Q: How does an antibody grip a site where greasy β-strand side chains lie among charges of both signs? The target is the phosphotransferase system IIA component from Vibrio, possibly one domain of it.

Target sequence: MVIQFKSGKIILTPHEVVVRLGDTNFATLQADADMITLMTNGANIMIANGSGSKWSIKLDDETQLQTIAQTLGCDVL

Starting Fv, numbered sequentially along each chain: VH: QVQLVQSGAEVKKPGASVKVSCKASGYTYTRVQIHWVRQAPGQGLEWMGYIFLNKGDTKYNEKFKGKATMTSDTSASTAYMELSSLRSDDTAVYYCARPAPYDIVLEYWGQGTTVTVSS VL: DIVMTQSPSTLSASVGDRVTITCKASQSISDVLAWYQQKPGKAPKLLISDASRLQSGVPSRFSGSGSGTEFTLTISSLQPDDFATYFCQQYLDGPFTFGQGTKLEIK

Backbone model:
Amino acid sequence: MVIQFKSGKIILTPHEVVVRLGDTNFATLQADADMITLMTNGANIMIANGSGSKWSIKLDDETQLQTIAQTLGCDVL
Amino acid sequence: QVQLVQSGAEVKKPGASVKVSCKASGYTYTRVQIHWVRQAPGQGLEWMGYIFLNKGDTKYNEKFKGKATMTSDTSASTAYMELSSLRSDDTAVYYCARPAPYDIVLEYWGQGTTVTVSS
Amino acid sequence: DIVMTQSPSTLSASVGDRVTITCKASQSISDVLAWYQQKPGKAPKLLISDASRLQSGVPSRFSGSGSGTEFTLTISSLQPDDFATYFCQQYLDGPFTFGQGTKLEIK
């Protein structure tokens, strides 16, 4: 599944999340899907707490957050 | 240089099975999907599914569940697709393809494997 | 499944012409669409991703546009090398379906 958001695209697969930033794909973030946590209630943040890297990105809206939650089956805070 | 090299053409009788291979080389990231795409003679392209080369996880087009089985050998950098209970309408060229690293669009394609099913 | 419908099925044109091929999605796919070129006996070649992003090494006479459900591939000045079949593909959600193809014939 691919999610288009203001900052780029998110590629969701069963075991991996890839975030491609910008129209030219100037940066790429990657995490195992089981390392993803979502923060709702106006924050709309996807957090990755991997063994080798930690990152977070802001999503555009709650709908994108809920789509990611349903696709990955991950924790929502 | 990324290359996908597929096994040679196959001629099979109805009811047989065939296993097509796709050897990947020259890539710098091993967590990409190897996709399988079918093209019957004179027809369009049909997406069959993908496999993660390093994990063996799969996603199938529902149309091909039970017909196609995708497997991988990570140590040989090779993906496999087995077609079972072959029928004449399984006659097609079967392509493997993969995206660039961290992508999902199919940038690199194998040369195709022709499978002919005839009595 | 997201159905991709291309038009026309066959297009005849002369060298130097501007040609446009259309692809319609059965539901919104945002800009998550690719265009491929395929010549007889060859594997498809990726031309455009994300509806409009030209792949490296693809001639600048190729361009793509569209978002949502309607997309176009344009060749601004047709060359003899452009004689081929063209496919769109959505990769928003699986199965990643292709259009049925558009055969471009030189008149």

A: It has to cover the nonpolar surface while finding partners for the charges it buries. All structures and binding effects here are computed predictions, not measurements.

Q: What comes of round one, VH Arg31→Leu with VH Tyr102→Arg?

A: The pair is predicted to be neutral, so the start remains the parent sequence. VH Leu31 exchanges salt bridges to target Glu16 and Asp32 for packing against His15 and Glu16. VH Arg102 covers target Val18, Thr28 and Gln30 as tyrosine does. New contacts elsewhere, including a bridge from VL Asp50 to target Arg20, may offset the loss.

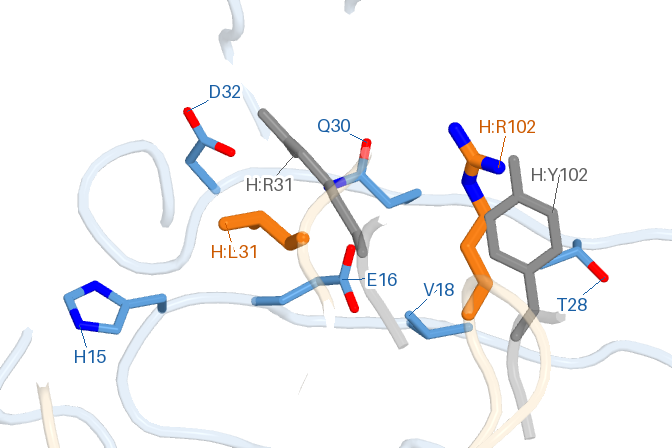
VH Arg31→Leu and Tyr102→Arg near target Glu16, Val18 and Asp32, with old side chains gray, new ones orange and target residues blue. Dashes in these pictures mark polar contacts in a single prediction; a bond that most other predictions lack is treated as absent in the text.

Q: And VH Tyr50→His with VL Asp50→Asn?

A: This ranks far worse, and no reliable complex emerges. In the parent sequence, VH Tyr50 only grazes the target, while VL Asp50 pairs with target Lys9, making the lost charge the likelier cause.

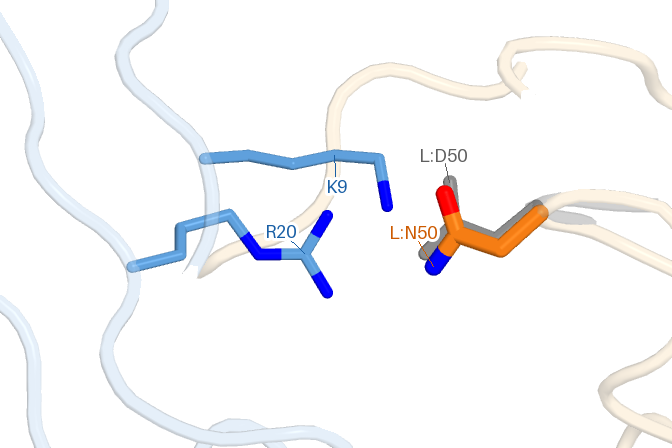
VL Asp50→Asn, overlaid on the parent pose, near target Lys9 and Arg20.

Q: What about VL Asp31→Ser with VL Val32→Trp?

A: The predicted effect is strongly negative. Serine cannot keep the salt bridge to target Lys9, and tryptophan may be too large for valine's place against target Val2. With no dependable pose, both explanations are inferences.

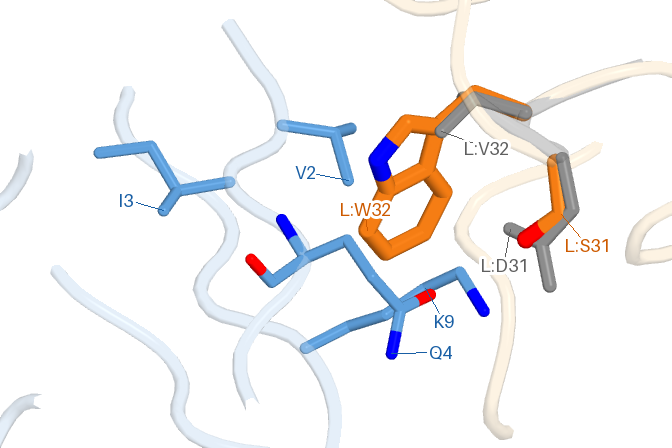
VL Asp31→Ser and Val32→Trp, overlaid on the parent pose, near target Val2 and Lys9.

Q: How do VH Ile104→Leu and VL Leu92→Lys fare?

A: They are predicted to be beneficial, and both enter the parent sequence. VH Leu104 still rests on target Ile11. VL Lys92 keeps the backbone-to-backbone hydrogen bond with target Val2 and adds another to that backbone, perhaps securing the strand. Elsewhere, VH Phe52 gains contact with target Pro14 and His15. Neither substitution can take sole credit.

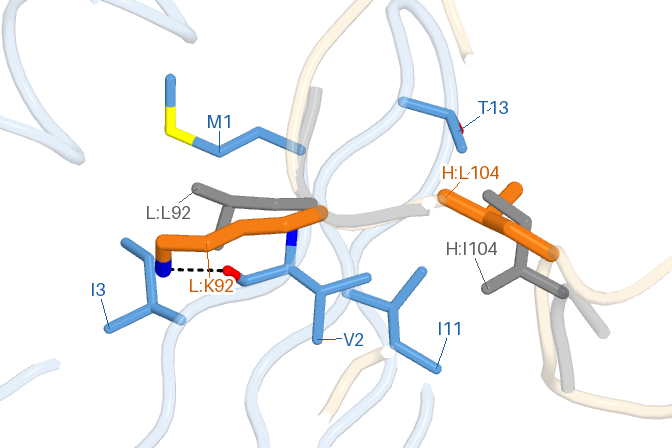
VH Ile104→Leu and VL Leu92→Lys beside target Val2 and Ile11.

Q: What happens with VH Tyr102→Gln and VL Asp50→Glu?

A: The variant ranks worse. VH Gln102 still meets target Val18 and Thr28, and VL Glu50 bridges to target Arg20 as well as Lys9. VH Phe52 loses touch with target Pro14, but the contacts do not clearly explain the decline.

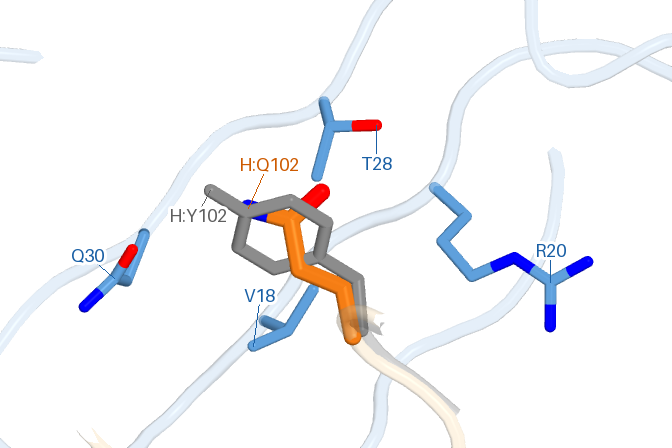
VH Tyr102→Gln near target Val18 and Thr28.

Q: And VH Asp57→Glu with VL Asp50→Tyr?

A: They are predicted to be severely damaging, leaving the pose uncertain. A longer acid might disturb the hydrogen bond from VH Asp57 to target His15, and tyrosine offers target Lys9 no countercharge.

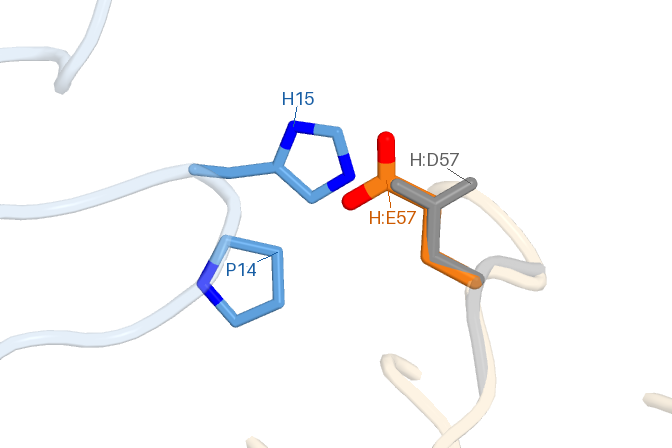
VH Asp57→Glu, overlaid on the parent pose, near target Pro14 and His15.

Q: Round seven pairs VL Asp50→Ser with VL Arg53→His. What follows?

A: It ranks far worse, without a trustworthy pose. Replacing VL Arg53 could ease repulsion from target Arg20, but risks its hydrogen bond to the target Asp23 backbone. Serine also removes an acid facing target Lys9.

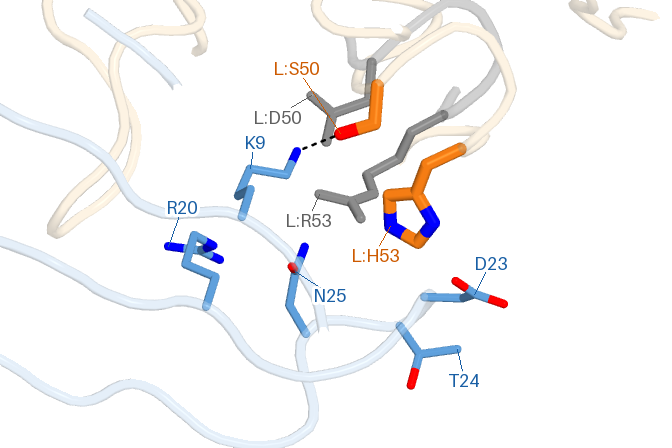
VL Asp50→Ser and Arg53→His near target Lys9, Arg20 and Asp23.

Q: What about VH Arg31→Lys with VH Phe52→Tyr?

A: The predicted effect is positive, and both are carried forward. VH Lys31 stays against target Glu16 and makes a salt bridge to Asp32 that arginine lacks in the parent sequence. VH Tyr52 keeps a ring against target Pro14 and His15 and hydrogen-bonds to Thr13, presumably through its added hydroxyl. Either could contribute.

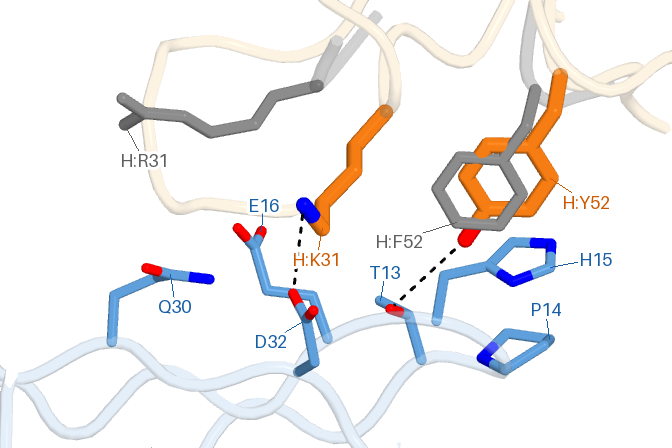
VH Arg31→Lys and Phe52→Tyr near target Thr13, His15, Glu16 and Asp32.

Q: How does VH Tyr50→Met with VH Leu104→Thr compare?

A: It is predicted to be strongly deleterious. VH Met50 loses only a glancing contact with target Pro14. VH Thr104 hardly reaches target Ile11, which leucine covers, suggesting that a short polar side chain serves this hydrophobic patch poorly.

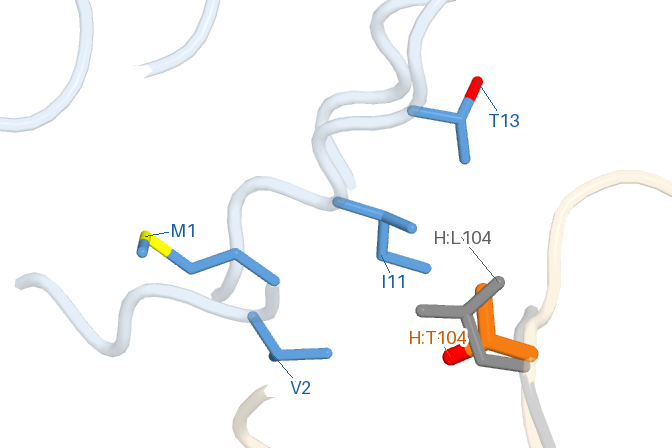
VH Leu104→Thr near target Val2, Ile11 and Thr13.

Q: And VL Asp31→Ala with VL Arg53→Asn?

A: These are predicted to be tolerated, and the parent sequence stands. VL Ala31 gives up the bridge to target Lys9, but its backbone bonds to target Gln4, and VH Asp103 picks up Lys9, possibly compensating. VL Asn53 sheds both the like-charge encounter with target Arg20 and the bond to Asp23.

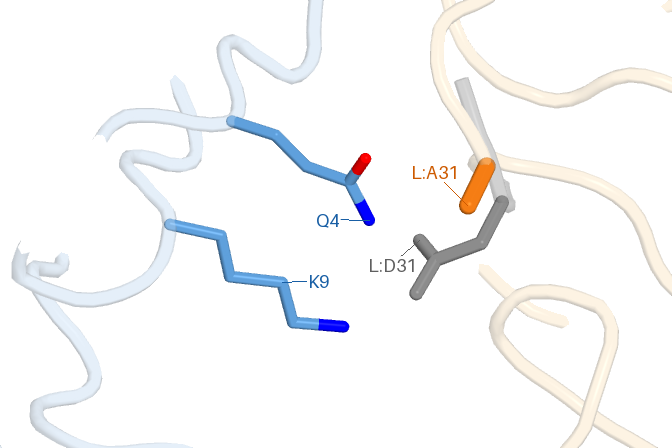
VL Asp31→Ala near target Gln4 and Lys9.

Q: What do VH Tyr50→Val and VH Leu104→Phe do?

A: Together they rank worse. VH Val50 makes no lasting contact, while VH Phe104 spreads beyond target Ile11 to Met1, Val2 and Thr13. VH Tyr52 loses its hydrogen bond to that threonine, so the larger ring may gain contact at a neighbour's expense.

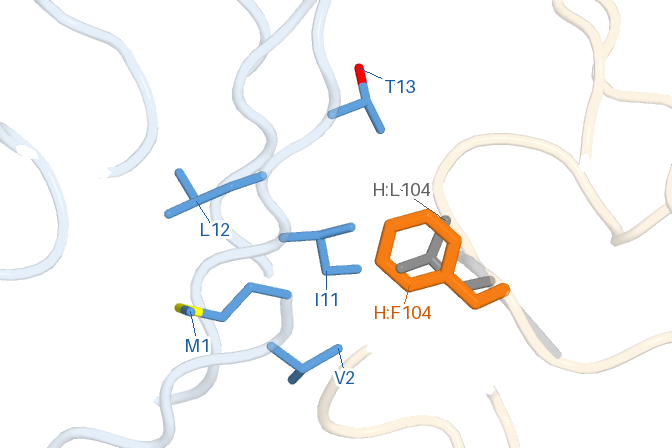
VH Leu104→Phe among target Met1, Val2, Ile11 and Thr13.

Q: What about VH Gln33→Leu with VL Val32→Phe?

A: The predicted effect is large and negative. VH residue 33 skims target Thr13 either way. VL Phe32 reaches past target Val2 to Ile3, Gln4 and Lys9, while VL Ser30 loses contact with Gln4. Crowding would fit both this and the tryptophan variant, though neither isolates the position.

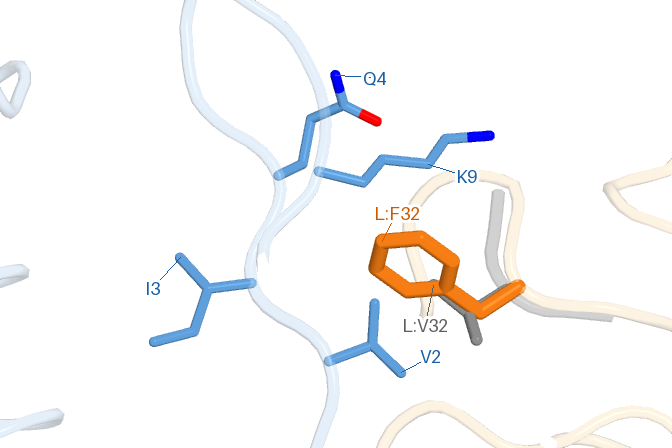
VL Val32→Phe beside target Val2, Ile3, Gln4 and Lys9.

Q: And VH Lys31→Asp with VL Asp50→Asn?

A: This round ranks far worse. VH Asp31 loses lysine's contacts with target Glu16 and Asp32, plausibly repelled by those acids, and VL Asn50 merely brushes target Lys9. Each substitution removes a salt bridge.

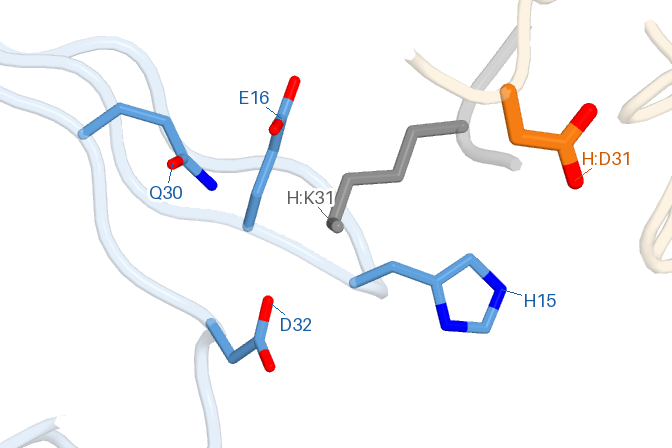
VH Lys31→Asp near target Glu16 and Asp32.

Q: How do VH Tyr50→Asn and VH Tyr102→Leu fare?

A: They are predicted to be neutral and are not kept. VH Asn50 gives up a marginal contact with target Pro14. VH Leu102 loses target Gln30 but still covers Val18 and Thr28, so an aromatic ring seems dispensable here.

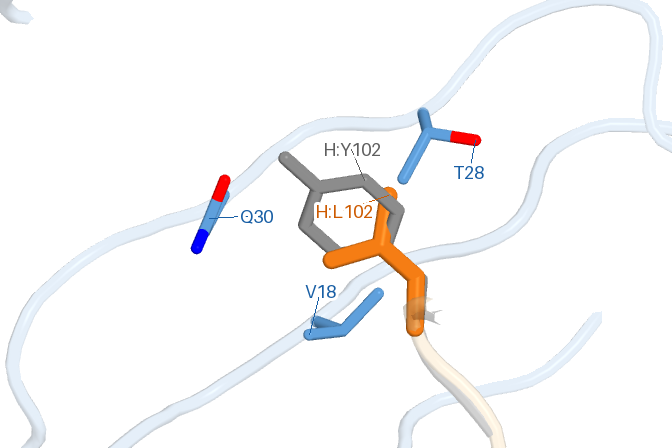
VH Tyr102→Leu near target Val18, Thr28 and Gln30.

Q: What if VH Tyr102→Leu comes with VH Tyr52→Arg?

A: That combination is predicted to be highly damaging. VH Arg52 retains target His15 but loses the Thr13 hydrogen bond and Pro14 packing, and VH Lys31 no longer lies against target Glu16. VH Leu102 makes the same contacts as in the preceding neutral round, so suspicion falls on arginine.

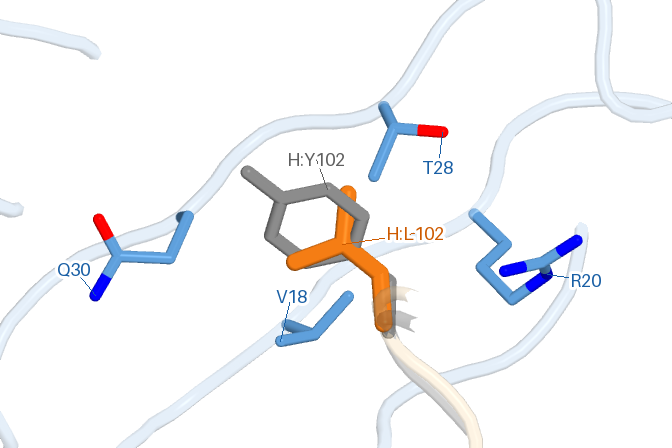
VH Tyr102→Leu near target Val18, Arg20 and Thr28.

Q: What comes of VL Asp31→Lys with VL Gly94→Glu?

A: The pair is predicted to be advantageous and joins the parent sequence. VL Lys31 forgoes the bridge to target Lys9, lying against target Gln4 and bonding to it through its own backbone. VH Asp103 switches from target Arg20 to Lys9, VH Tyr102 gains packing and a backbone hydrogen bond with Arg20, and VL Arg53 is no longer near that like charge. This rearrangement may explain the gain, although VL Glu94, which like glycine makes no lasting contact, could act indirectly.

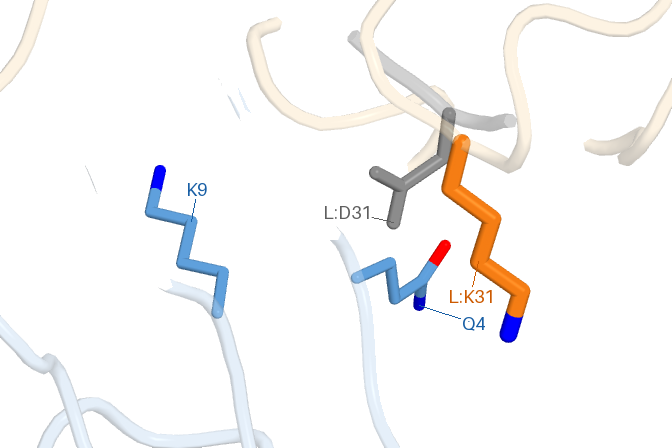
VL Asp31→Lys near target Gln4 and Lys9.

Q: And VH Lys55→His with VH Tyr102→Asn?

A: The variant ranks far worse. VH His55 touches target His15 as lysine does. VH Asn102 keeps target Val18 and Thr28 but loses both contacts with Arg20, which pairs with VH Asp103 again. A small amide may cover this surface poorly.

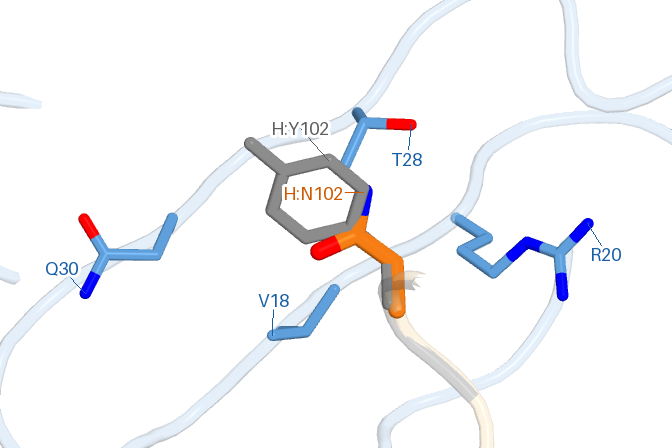
VH Tyr102→Asn near target Val18, Arg20 and Thr28.

Q: Which design ranks best overall?

A: The parent sequence from round sixteen: VH: QVQLVQSGAEVKKPGASVKVSCKASGYTYTKVQIHWVRQAPGQGLEWMGYIYLNKGDTKYNEKFKGKATMTSDTSASTAYMELSSLRSDDTAVYYCARPAPYDLVLEYWGQGTTVTVSS VL: DIVMTQSPSTLSASVGDRVTITCKASQSISKVLAWYQQKPGKAPKLLISDASRLQSGVPSRFSGSGSGTEFTLTISSLQPDDFATYFCQQYKDEPFTFGQGTKLEIK

It carries VH Lys31, Tyr52 and Leu104 with VL Lys31, Lys92 and Glu94. It ranks far better than the start, and its interface is predicted with confidence.

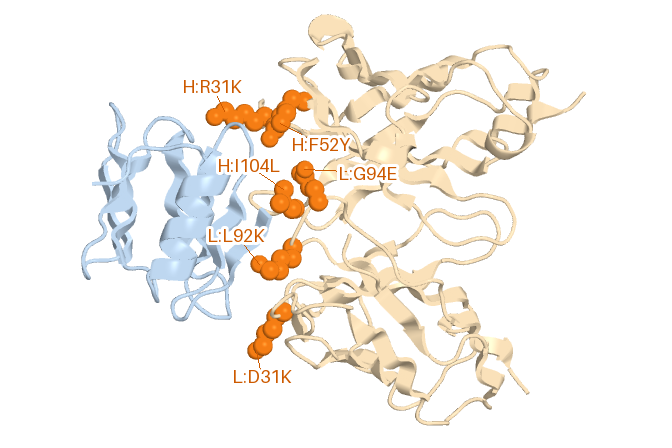
The final complex, with the target pale blue, the binder pale orange and side chains that differ from the start as orange spheres.

Q: What does this target want from a binder?

A: The predictions favor matched charges: VH Lys31 facing target Glu16 and Asp32, and VL Asp50 with VH Asp103 facing target Lys9. They favor VH Tyr52 and Asp57 hydrogen-bonding to the target loop from Thr13 to His15, and VL Lys31 and Lys92 bonding to target Gln4 and Val2. Moderate aliphatic side chains, VL Val32 and VH Leu104, suit the patch at target Val2 and Ile11. VH Tyr102 covers target Val18, Arg20 and Thr28, with leucine or arginine tolerated in earlier backgrounds.

Since substitutions come in pairs, individual preferences are inferred. The predictions disfavor replacing VL Asp50, aromatic bulk at VL 32 or VH 104, threonine at VH 104, an acid at VH 31, arginine at VH 52 and amides at VH 102.